# Fitting a nanobody to a TfoX domain

One glutamate, on a helix of the TfoX N-terminal domain-containing protein from Planctomycetia, meets all three binding loops (CDRs) of the nanobody studied here. Every structure below is a model, and every verdict on binding comes from calculation rather than experiment.

The target: MAYDELLARRVRPFLAGYPGFSEKRMFGGIAYFLDGNWCIGIFKESMVVRVGLEDYEAALQEPHVTPFGSEGRTMRGWVMVDPLGLEDLPAVRAWVERGAAFVETLPPKE

The starting nanobody: QVQLVETGGGLVQTGGSLRLSCKASGRTDSIKSMGWFRQAPGKERDFVAKIRLSYDSTTYADSVKGRFTISRDNASNMVYLLMNNLKPEDTAVYYCAATVIFRTSTGIRSLETYWGQGTQVTVSS

Co-folded model of the target and the binder:
Amino acid sequence: MAYDELLARRVRPFLAGYPGFSEKRMFGGIAYFLDGNWCIGIFKESMVVRVGLEDYEAALQEPHVTPFGSEGRTMRGWVMVDPLGLEDLPAVRAWVERGAAFVETLPPKE
Amino acid sequence: QVQLVETGGGLVQTGGSLRLSCKASGRTDSIKSMGWFRQAPGKERDFVAKIRLSYDSTTYADSVKGRFTISRDNASNMVYLLMNNLKPEDTAVYYCAATVIFRTSTGIRSLETYWGQGTQVTVSS
Repeated sequence: MAYDELLARRVRPFLAGYPGFSEKRMFGGIAYFLDGNWCIGIFKESMVVRVGLEDYEAALQEPHVTPFGSEGRTMRGWVMVDPLGLEDLPAVRAWVERGAAFVETLPPKE
Repeated sequence: QVQLVETGGGLVQTGGSLRLSCKASGRTDSIKSMGWFRQAPGKERDFVAKIRLSYDSTTYADSVKGRFTISRDNASNMVYLLMNNLKPEDTAVYYCAATVIFRTSTGIRSLETYWGQGTQVTVSS
């Protein structure tokens, strides 16, 4: 599994300014963490966003959003935004801010 | 809706100390965390320290751990950065930041960061 490095270059600057930012390559993709909590992932040409259970159903109703998961298992509280939902920098920023907002409600991990 | 004003910057010798202050005003009840960032000339803005108001927990960049201390005073809406054992590498403009969580019209959480104007810290040898 690979990830679109151009998408990563567009996403990373929105996250790198947040406290506790770190990144890790995983399964051919890249994962971005805030204070040890997984916030955003990039796999192929899509962005995975952690919105949490409370916001999950509302996030799924946004255009170009599908459930995230593998092998028929859905990870509730996580959504996949396909490339048509990421066409400009404001759209990318909005999704990053939604993931960061959820992660900010979590206790930090070390 | 949140305004941040930094004070306390200045010129100090290597090994010296400074205390930066940041006063928040406006809709301060919505602030979830406050912190400090710095930007040296020609470099990107780097994280320094953060305090989470809900969990009363602090996070520091590795380069400042053990030397810098972030603290707050809820009564005055003040956040402080005590900087000890300063080095020339600490020279930068220091920015206060506050993070606010709100809900959009669709009911989904989002986040906004407010920034101060910055205060210069210069550490001479």

Numbering runs sequentially along each chain, with no antibody scheme. The glutamate is the target's E104, and nearby lie its acidic D35, E54 and D55. All mutations are in the nanobody, and each mutant is built from and compared with the working design, the best so far.

## What do T to I at position 99 and L to R at position 111 do?

Predicted binding is about unchanged, so neither CDR3 mutation is kept. T99 rests against the target's E104, while I99 only grazes it. R111 keeps the leucine's contacts with target Y18 and A101, loses A100, and adds salt bridges to E97 and E104. The nanobody's K50 meanwhile loses its own bridge to E104, so gains and losses may cancel.

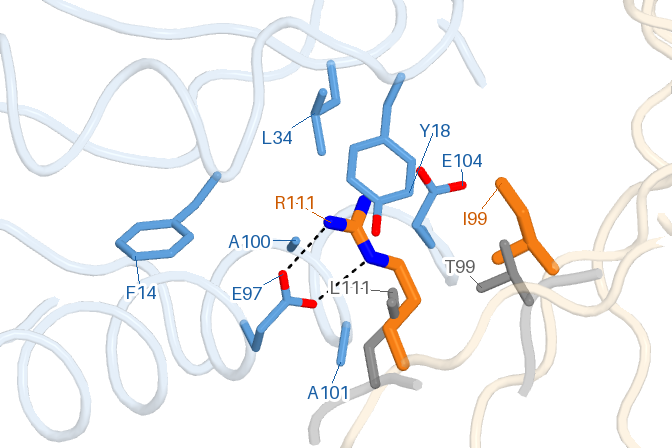
Positions 99 (T to I) and 111 (L to R) near target Y18, E97 and E104, with old side chains gray, new ones orange and target residues blue. Here and below, any dashes link polar atoms that lie close in one sampled model; the text counts only contacts that most of the models share.

## How about I to L at position 101 with G to F at position 107?

The mutant ranks far worse, with no reliable placement on the target. In CDR3, I101 lies against target A101 and E104, and G107 skims D55. Leucine branches differently from isoleucine, and phenylalanine adds bulk where there was no side chain; either could upset the loop.

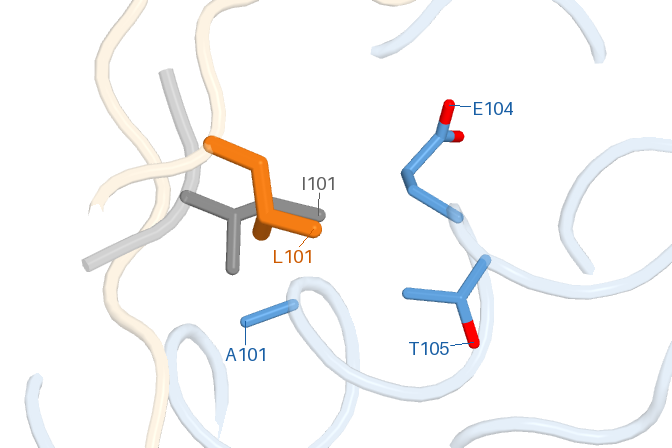
I to L at position 101, beside target A101, E104 and T105.

## And I to L at position 101 with R to N at position 103?

Computed binding drops sharply, and the pose becomes uncertain. R103, in CDR3, forms salt bridges with the target's E54 and D55, which a short, neutral asparagine cannot do. Leucine is now common to two poor mutants, but its own effect is not isolated.

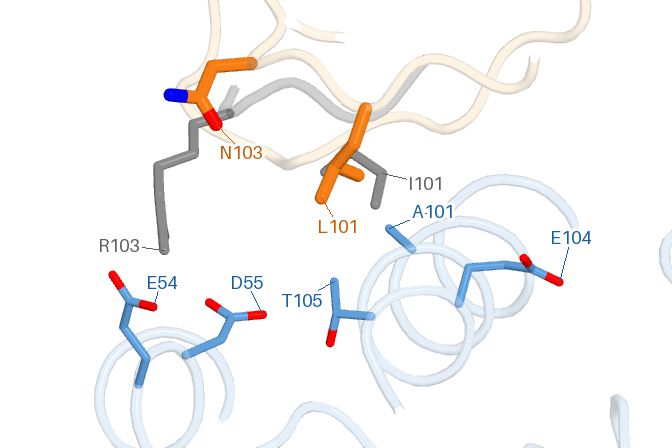
Positions 101 (I to L) and 103 (R to N), with target E54, D55, A101 and E104.

## What comes of R to K at position 103 and G to P at position 107?

The predicted effect is strongly negative, with no dependable pose. Lysine keeps the charge facing target E54 and D55 but lacks arginine's broad hydrogen-bonding head. Proline restricts a backbone that glycine leaves flexible, so loop shape could equally be responsible.

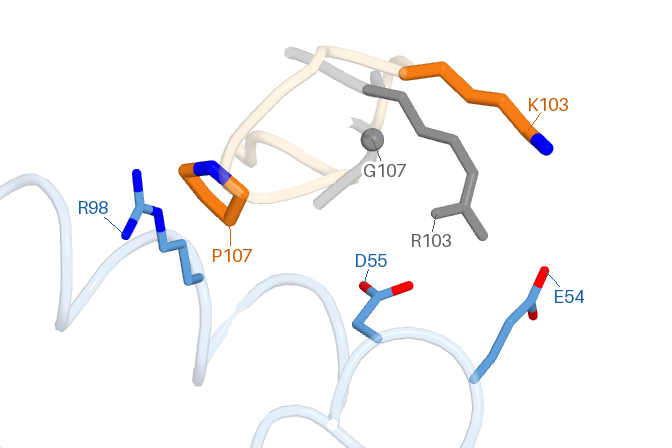
Positions 103 (R to K) and 107 (G to P), laid onto the earlier design's pose near target E54, D55 and R98.

## What about R to V at position 52, T to W at position 59 and R to K at position 109?

The modelled interface deteriorates badly, leaving no trustworthy arrangement. R52 in CDR2 bridges target D35 and E104, while R109 in CDR3 bridges E54 and D55. Valine removes one charge, lysine reshapes the other, and tryptophan crowds a CDR2 position that only brushes target D35.

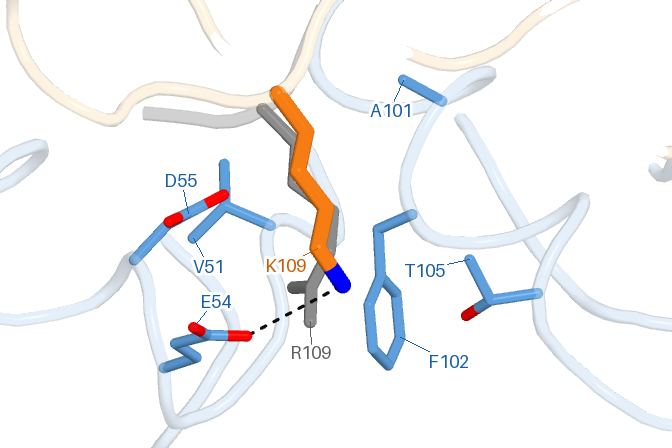
R to K at position 109, near target V51, E54, D55 and F102.

## How do R to T at position 103 and I to K at position 108 fare?

They rank much worse, and no clear docking emerges. Threonine gives up the bridges to target E54 and D55. I108 in CDR3 nestles against target A58, A59, E62 and R98, where a lysine might be attracted by the glutamate but repelled by the arginine.

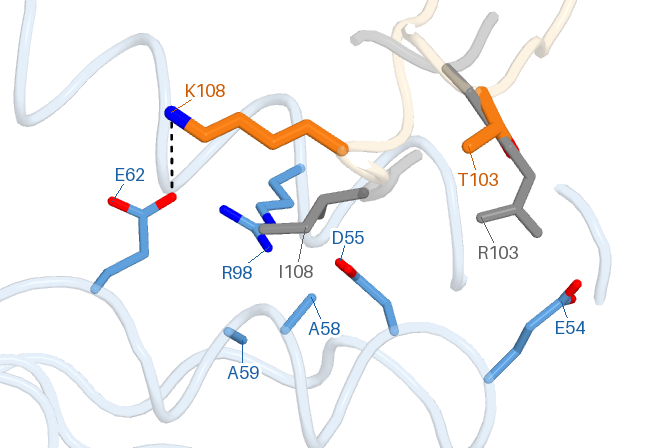
Positions 103 (R to T) and 108 (I to K), with target E54, D55, E62 and R98.

## What follows from R to N at position 52, T to Y at position 59 and L to F at position 111?

This combination is predicted to impair binding severely, and its placement is unresolved. Asparagine cannot replace R52's salt bridges to target D35 and E104. The new rings may also fit poorly, one near target D35 and the other where leucine meets Y18, A100 and A101.

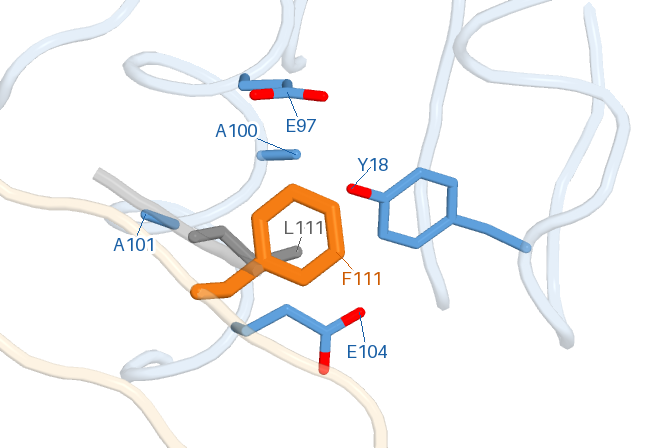
L to F at position 111, beside target Y18, A100 and A101.

## What of K to Y at position 32, G to W at position 107 and R to F at position 109?

Computed binding goes down steeply, without a settled pose. K32 in CDR1 and G107 make only glancing contact, with target E104 and D55 respectively. R109 is closely engaged, and phenylalanine can supply neither of its salt bridges, a plausible cost among several.

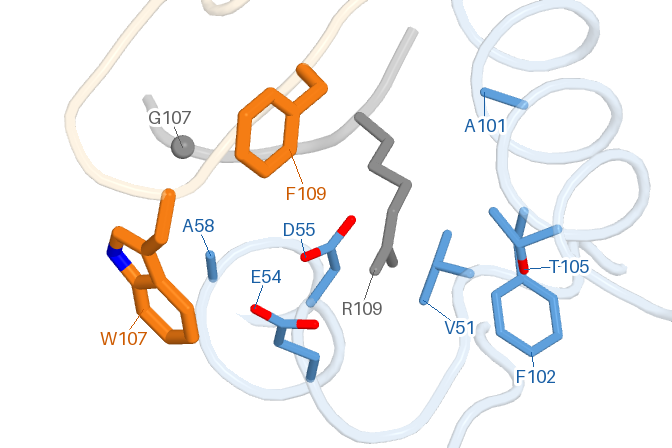
Positions 107 (G to W) and 109 (R to F), laid onto the earlier design's pose near target E54, D55 and A58.

## How about K to R at position 32, K to V at position 50 and I to D at position 101?

The mutant ranks far worse and cannot be placed with confidence. Position 32 stays positive, but valine removes the CDR2 lysine that bridges target D35 and E104. Aspartate at 101 also puts a negative charge where isoleucine touches target E104, which probably invites repulsion.

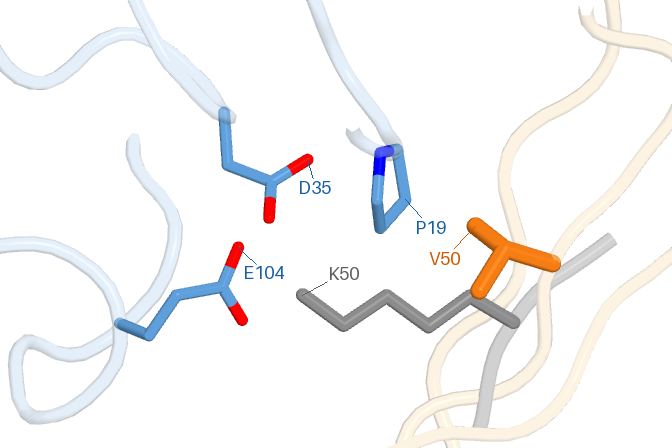
K to V at position 50, with target P19, D35 and E104.

## What happens with K to Y at position 50, Y to N at position 55 and R to Y at position 103?

The predicted effect is heavily negative, and the binding geometry is unclear. Two positive charges facing target acids disappear together. Asparagine also removes the CDR2 ring that lies along the target's T105, L106 and P107, so the damage could come from several places.

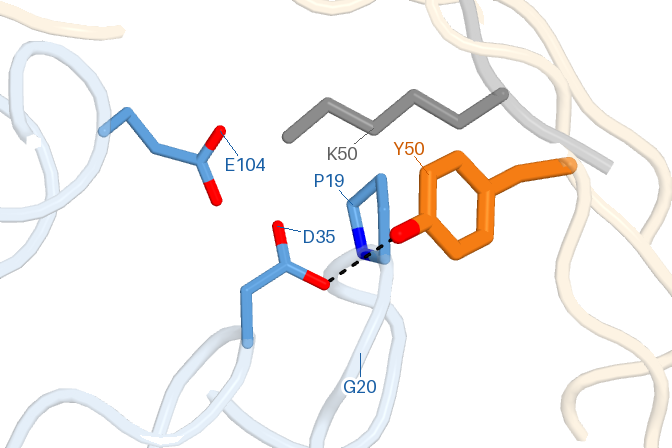
K to Y at position 50, near target P19, G20, D35 and E104.

## And T to N at position 106 with R to D at position 109?

The modelled interface deteriorates greatly, with no credible pose. T106 in CDR3 only skims target A58 and E62. The charge reversal is the likelier cause, since it sets an aspartate against the target's E54 and D55.

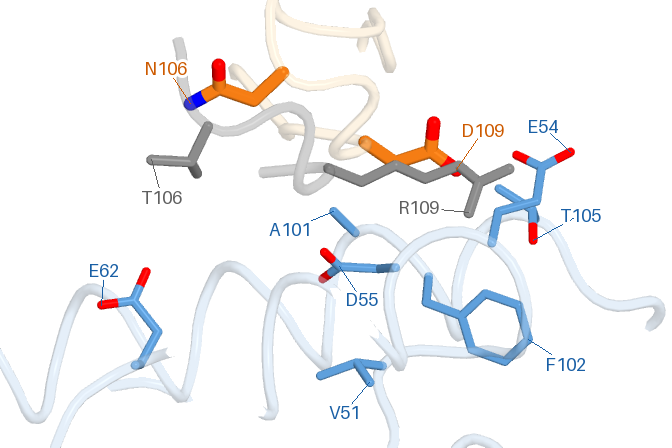
Positions 106 (T to N) and 109 (R to D), with target E54, D55 and E62.

## What do S to T at position 33, T to I at position 99 and L to R at position 111 do?

Computed binding goes up, and all three mutations enter the working design. T33 in CDR1 keeps serine's hydrogen bond to target E104, and I99 sits against the same glutamate. R111 preserves the contacts with target Y18, A100 and A101 while adding a salt bridge to E97. The nanobody's K50 trades its E104 bridge for a hydrogen bond to the backbone of target P19.

Only T33 separates this mutant from the first, so it appears to tip the balance, at least alongside the other two. Its extra methyl group may steady the side chain or its neighbours, though its contacts show no difference.

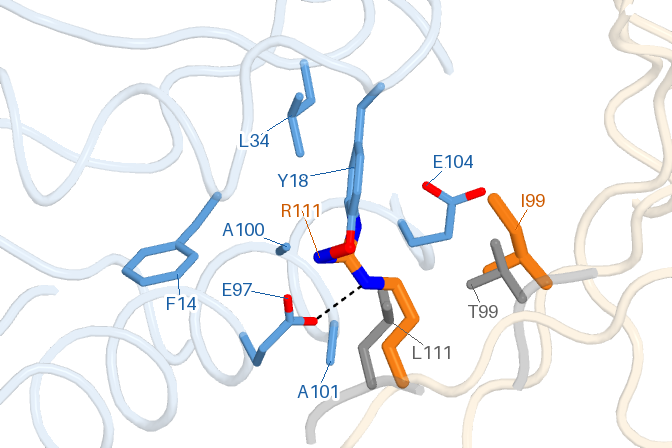
Positions 99 (T to I) and 111 (L to R), among target Y18, E97, A100, A101 and E104.

## What comes of K to T at position 50, R to K at position 52 and R to W at position 109?

The mutant ranks far below the new working design, with no reliable pose. Threonine and tryptophan forfeit salt bridges to target D35 and to E54 and D55, respectively. Lysine at 52 stays positive but may not reproduce arginine's hydrogen bonds to the backbone of target E104 and L106.

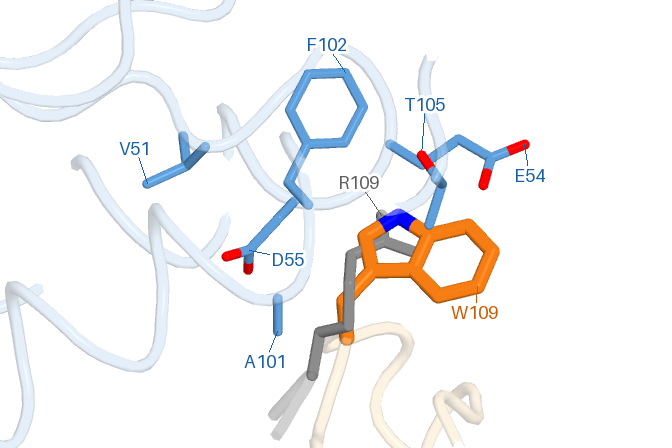
R to W at position 109, near target E54, D55, A101 and F102.

## How do Y to V at position 55, R to V at position 109 and R to Y at position 111 fare?

They are predicted to impair binding greatly, and the docking is uncertain. Valine offers less surface than tyrosine to target L106, P107 and P108. Losing both arginines also removes the charges paired with target E54, D55 and E97.

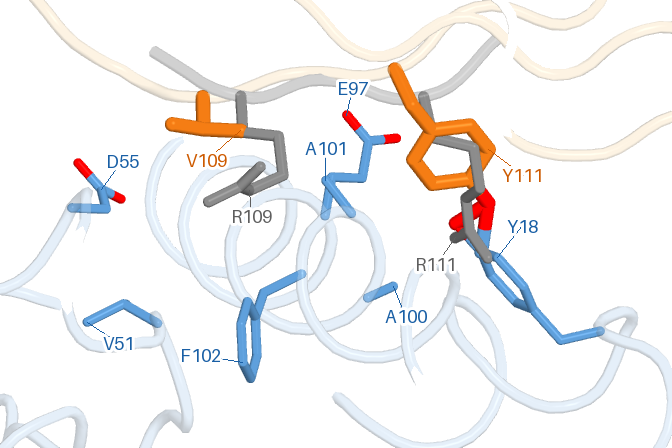
Positions 109 (R to V) and 111 (R to Y), with target Y18, D55, E97 and A101.

## What about I to N at position 99 and S to Y at position 110?

Computed binding falls a long way. N99 keeps isoleucine's contact with target E104 and adds a hydrogen bond, while Y110 in CDR3, like serine, merely grazes target A101. The nanobody's R52 loses its bridge to E104 as R111 gains one. These exchanges do not clearly explain so large a drop, but they show that an added hydrogen bond guarantees nothing.

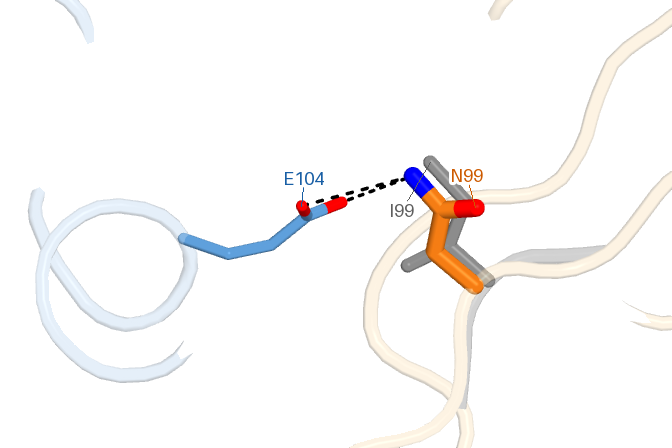
I to N at position 99, beside target E104.

## And K to Q at position 50 with S to F at position 110?

The predicted effect is strongly negative, and no convincing pose remains. Glutamine can donate a hydrogen bond, as K50 does to the backbone of target P19, but cannot form its salt bridge with D35. A ring at 110 features in a second poor mutant, hinting that bulk there is unwelcome.

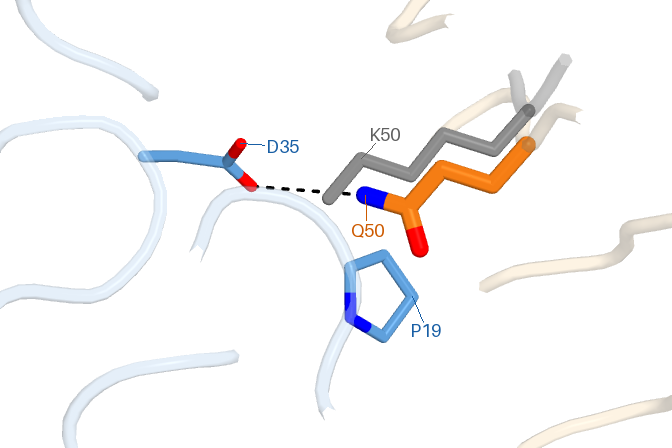
K to Q at position 50, with target P19 and D35.

## What follows from R to Y at position 103 and I to Y at position 108?

The mutant ranks worse. Y108 leans on target R98 as isoleucine does, but Y103 makes no lasting contact in place of the bridges to E54 and D55. The nanobody's R109 also loses its hold on target D55, A101 and F102, suggesting that this stretch of CDR3 works as a unit.

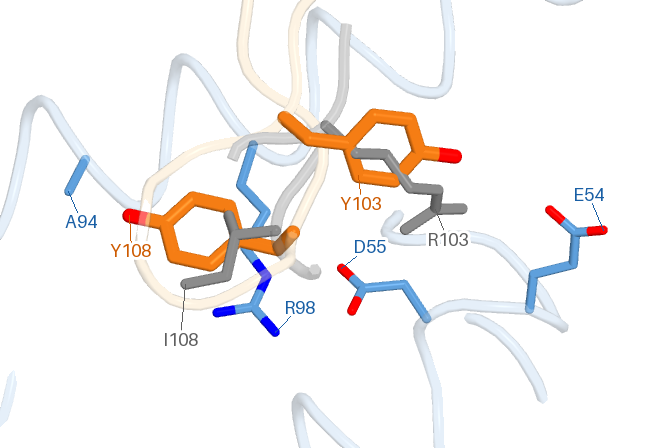
Positions 103 (R to Y) and 108 (I to Y), near target E54, D55 and R98.

## What happens with Y to M at position 55, S to Y at position 57 and R to K at position 109?

The modelled interface deteriorates. M55 retains only target P107 from tyrosine's contacts, although Y57 in CDR2 sits more firmly on P108 than serine does. K109 still touches target A101 but loses F102 and the bridges to E54 and D55. Positive charge alone seems insufficient there.

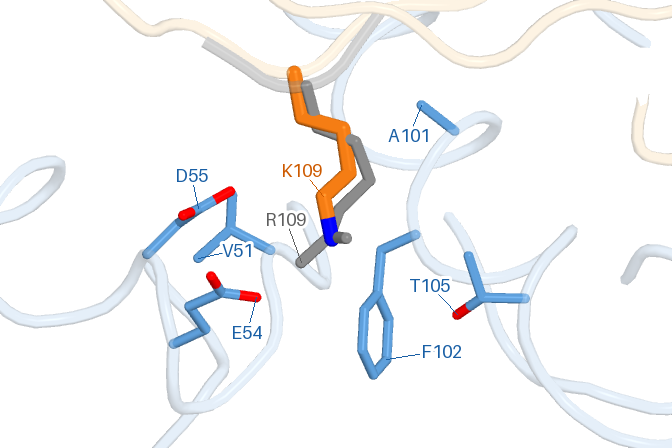
R to K at position 109, with target E54, D55, A101 and F102.

## What do Y to F at position 55 and F to S at position 102 do?

The predicted effect is positive, and both mutations are kept. F55 gives up tyrosine's hydrogen bond to the backbone of target T105 but still covers L106, P107 and P108, and the nanobody's S57 settles against P108. The ring thus seems to matter more than the hydroxyl. CDR3 position 102 makes no consistent target contact before or after, so any contribution is probably indirect, and neither mutation can claim the credit alone.

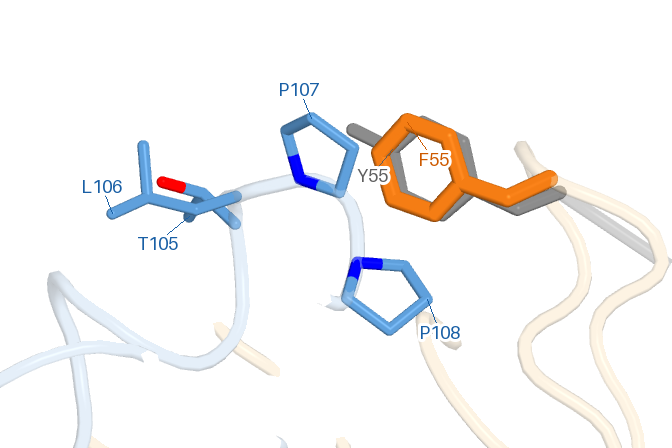
Y to F at position 55, against target T105, L106, P107 and P108.

## The resulting nanobody

This last mutant is the best overall, ranking far better than the start with a confidently predicted interface. It carries T33, F55, I99, S102 and R111.

Its sequence: QVQLVETGGGLVQTGGSLRLSCKASGRTDSIKTMGWFRQAPGKERDFVAKIRLSFDSTTYADSVKGRFTISRDNASNMVYLLMNNLKPEDTAVYYCAAIVISRTSTGIRSRETYWGQGTQVTVSS

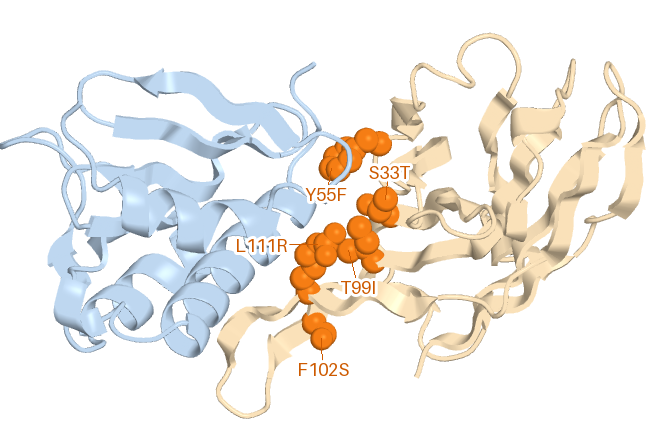
The final complex, with the target pale blue, the nanobody pale orange and side chains that differ from the start as orange spheres.

## What this target wants

The predictions favor positive side chains that reach the target's acids. The nanobody's K50 and R52 pair with D35, R52 and R111 with E104, and R103 and R109 with E54 and D55. The arginines do more than supply charge: R52 and R109 also bond to the target's backbone, and R111 to Y18.

Around these, the models favor threonine at 33 to hydrogen-bond with target E104, with isoleucines at 99 and 101 resting beside it. An aromatic ring at 55 suits the target's loop from L106 to P108. The nanobody's I108 leans on target R98, and its framework F37 and F47 meet target P19.

The predictions discourage replacing K50, R52, R103 or R109, even with lysine in place of arginine. They also argue against acids facing the target's acids, and against rings at the lightly engaged positions 59, 107 and 110. Because every mutant combines changes, these are patterns across designs rather than verdicts on single residues.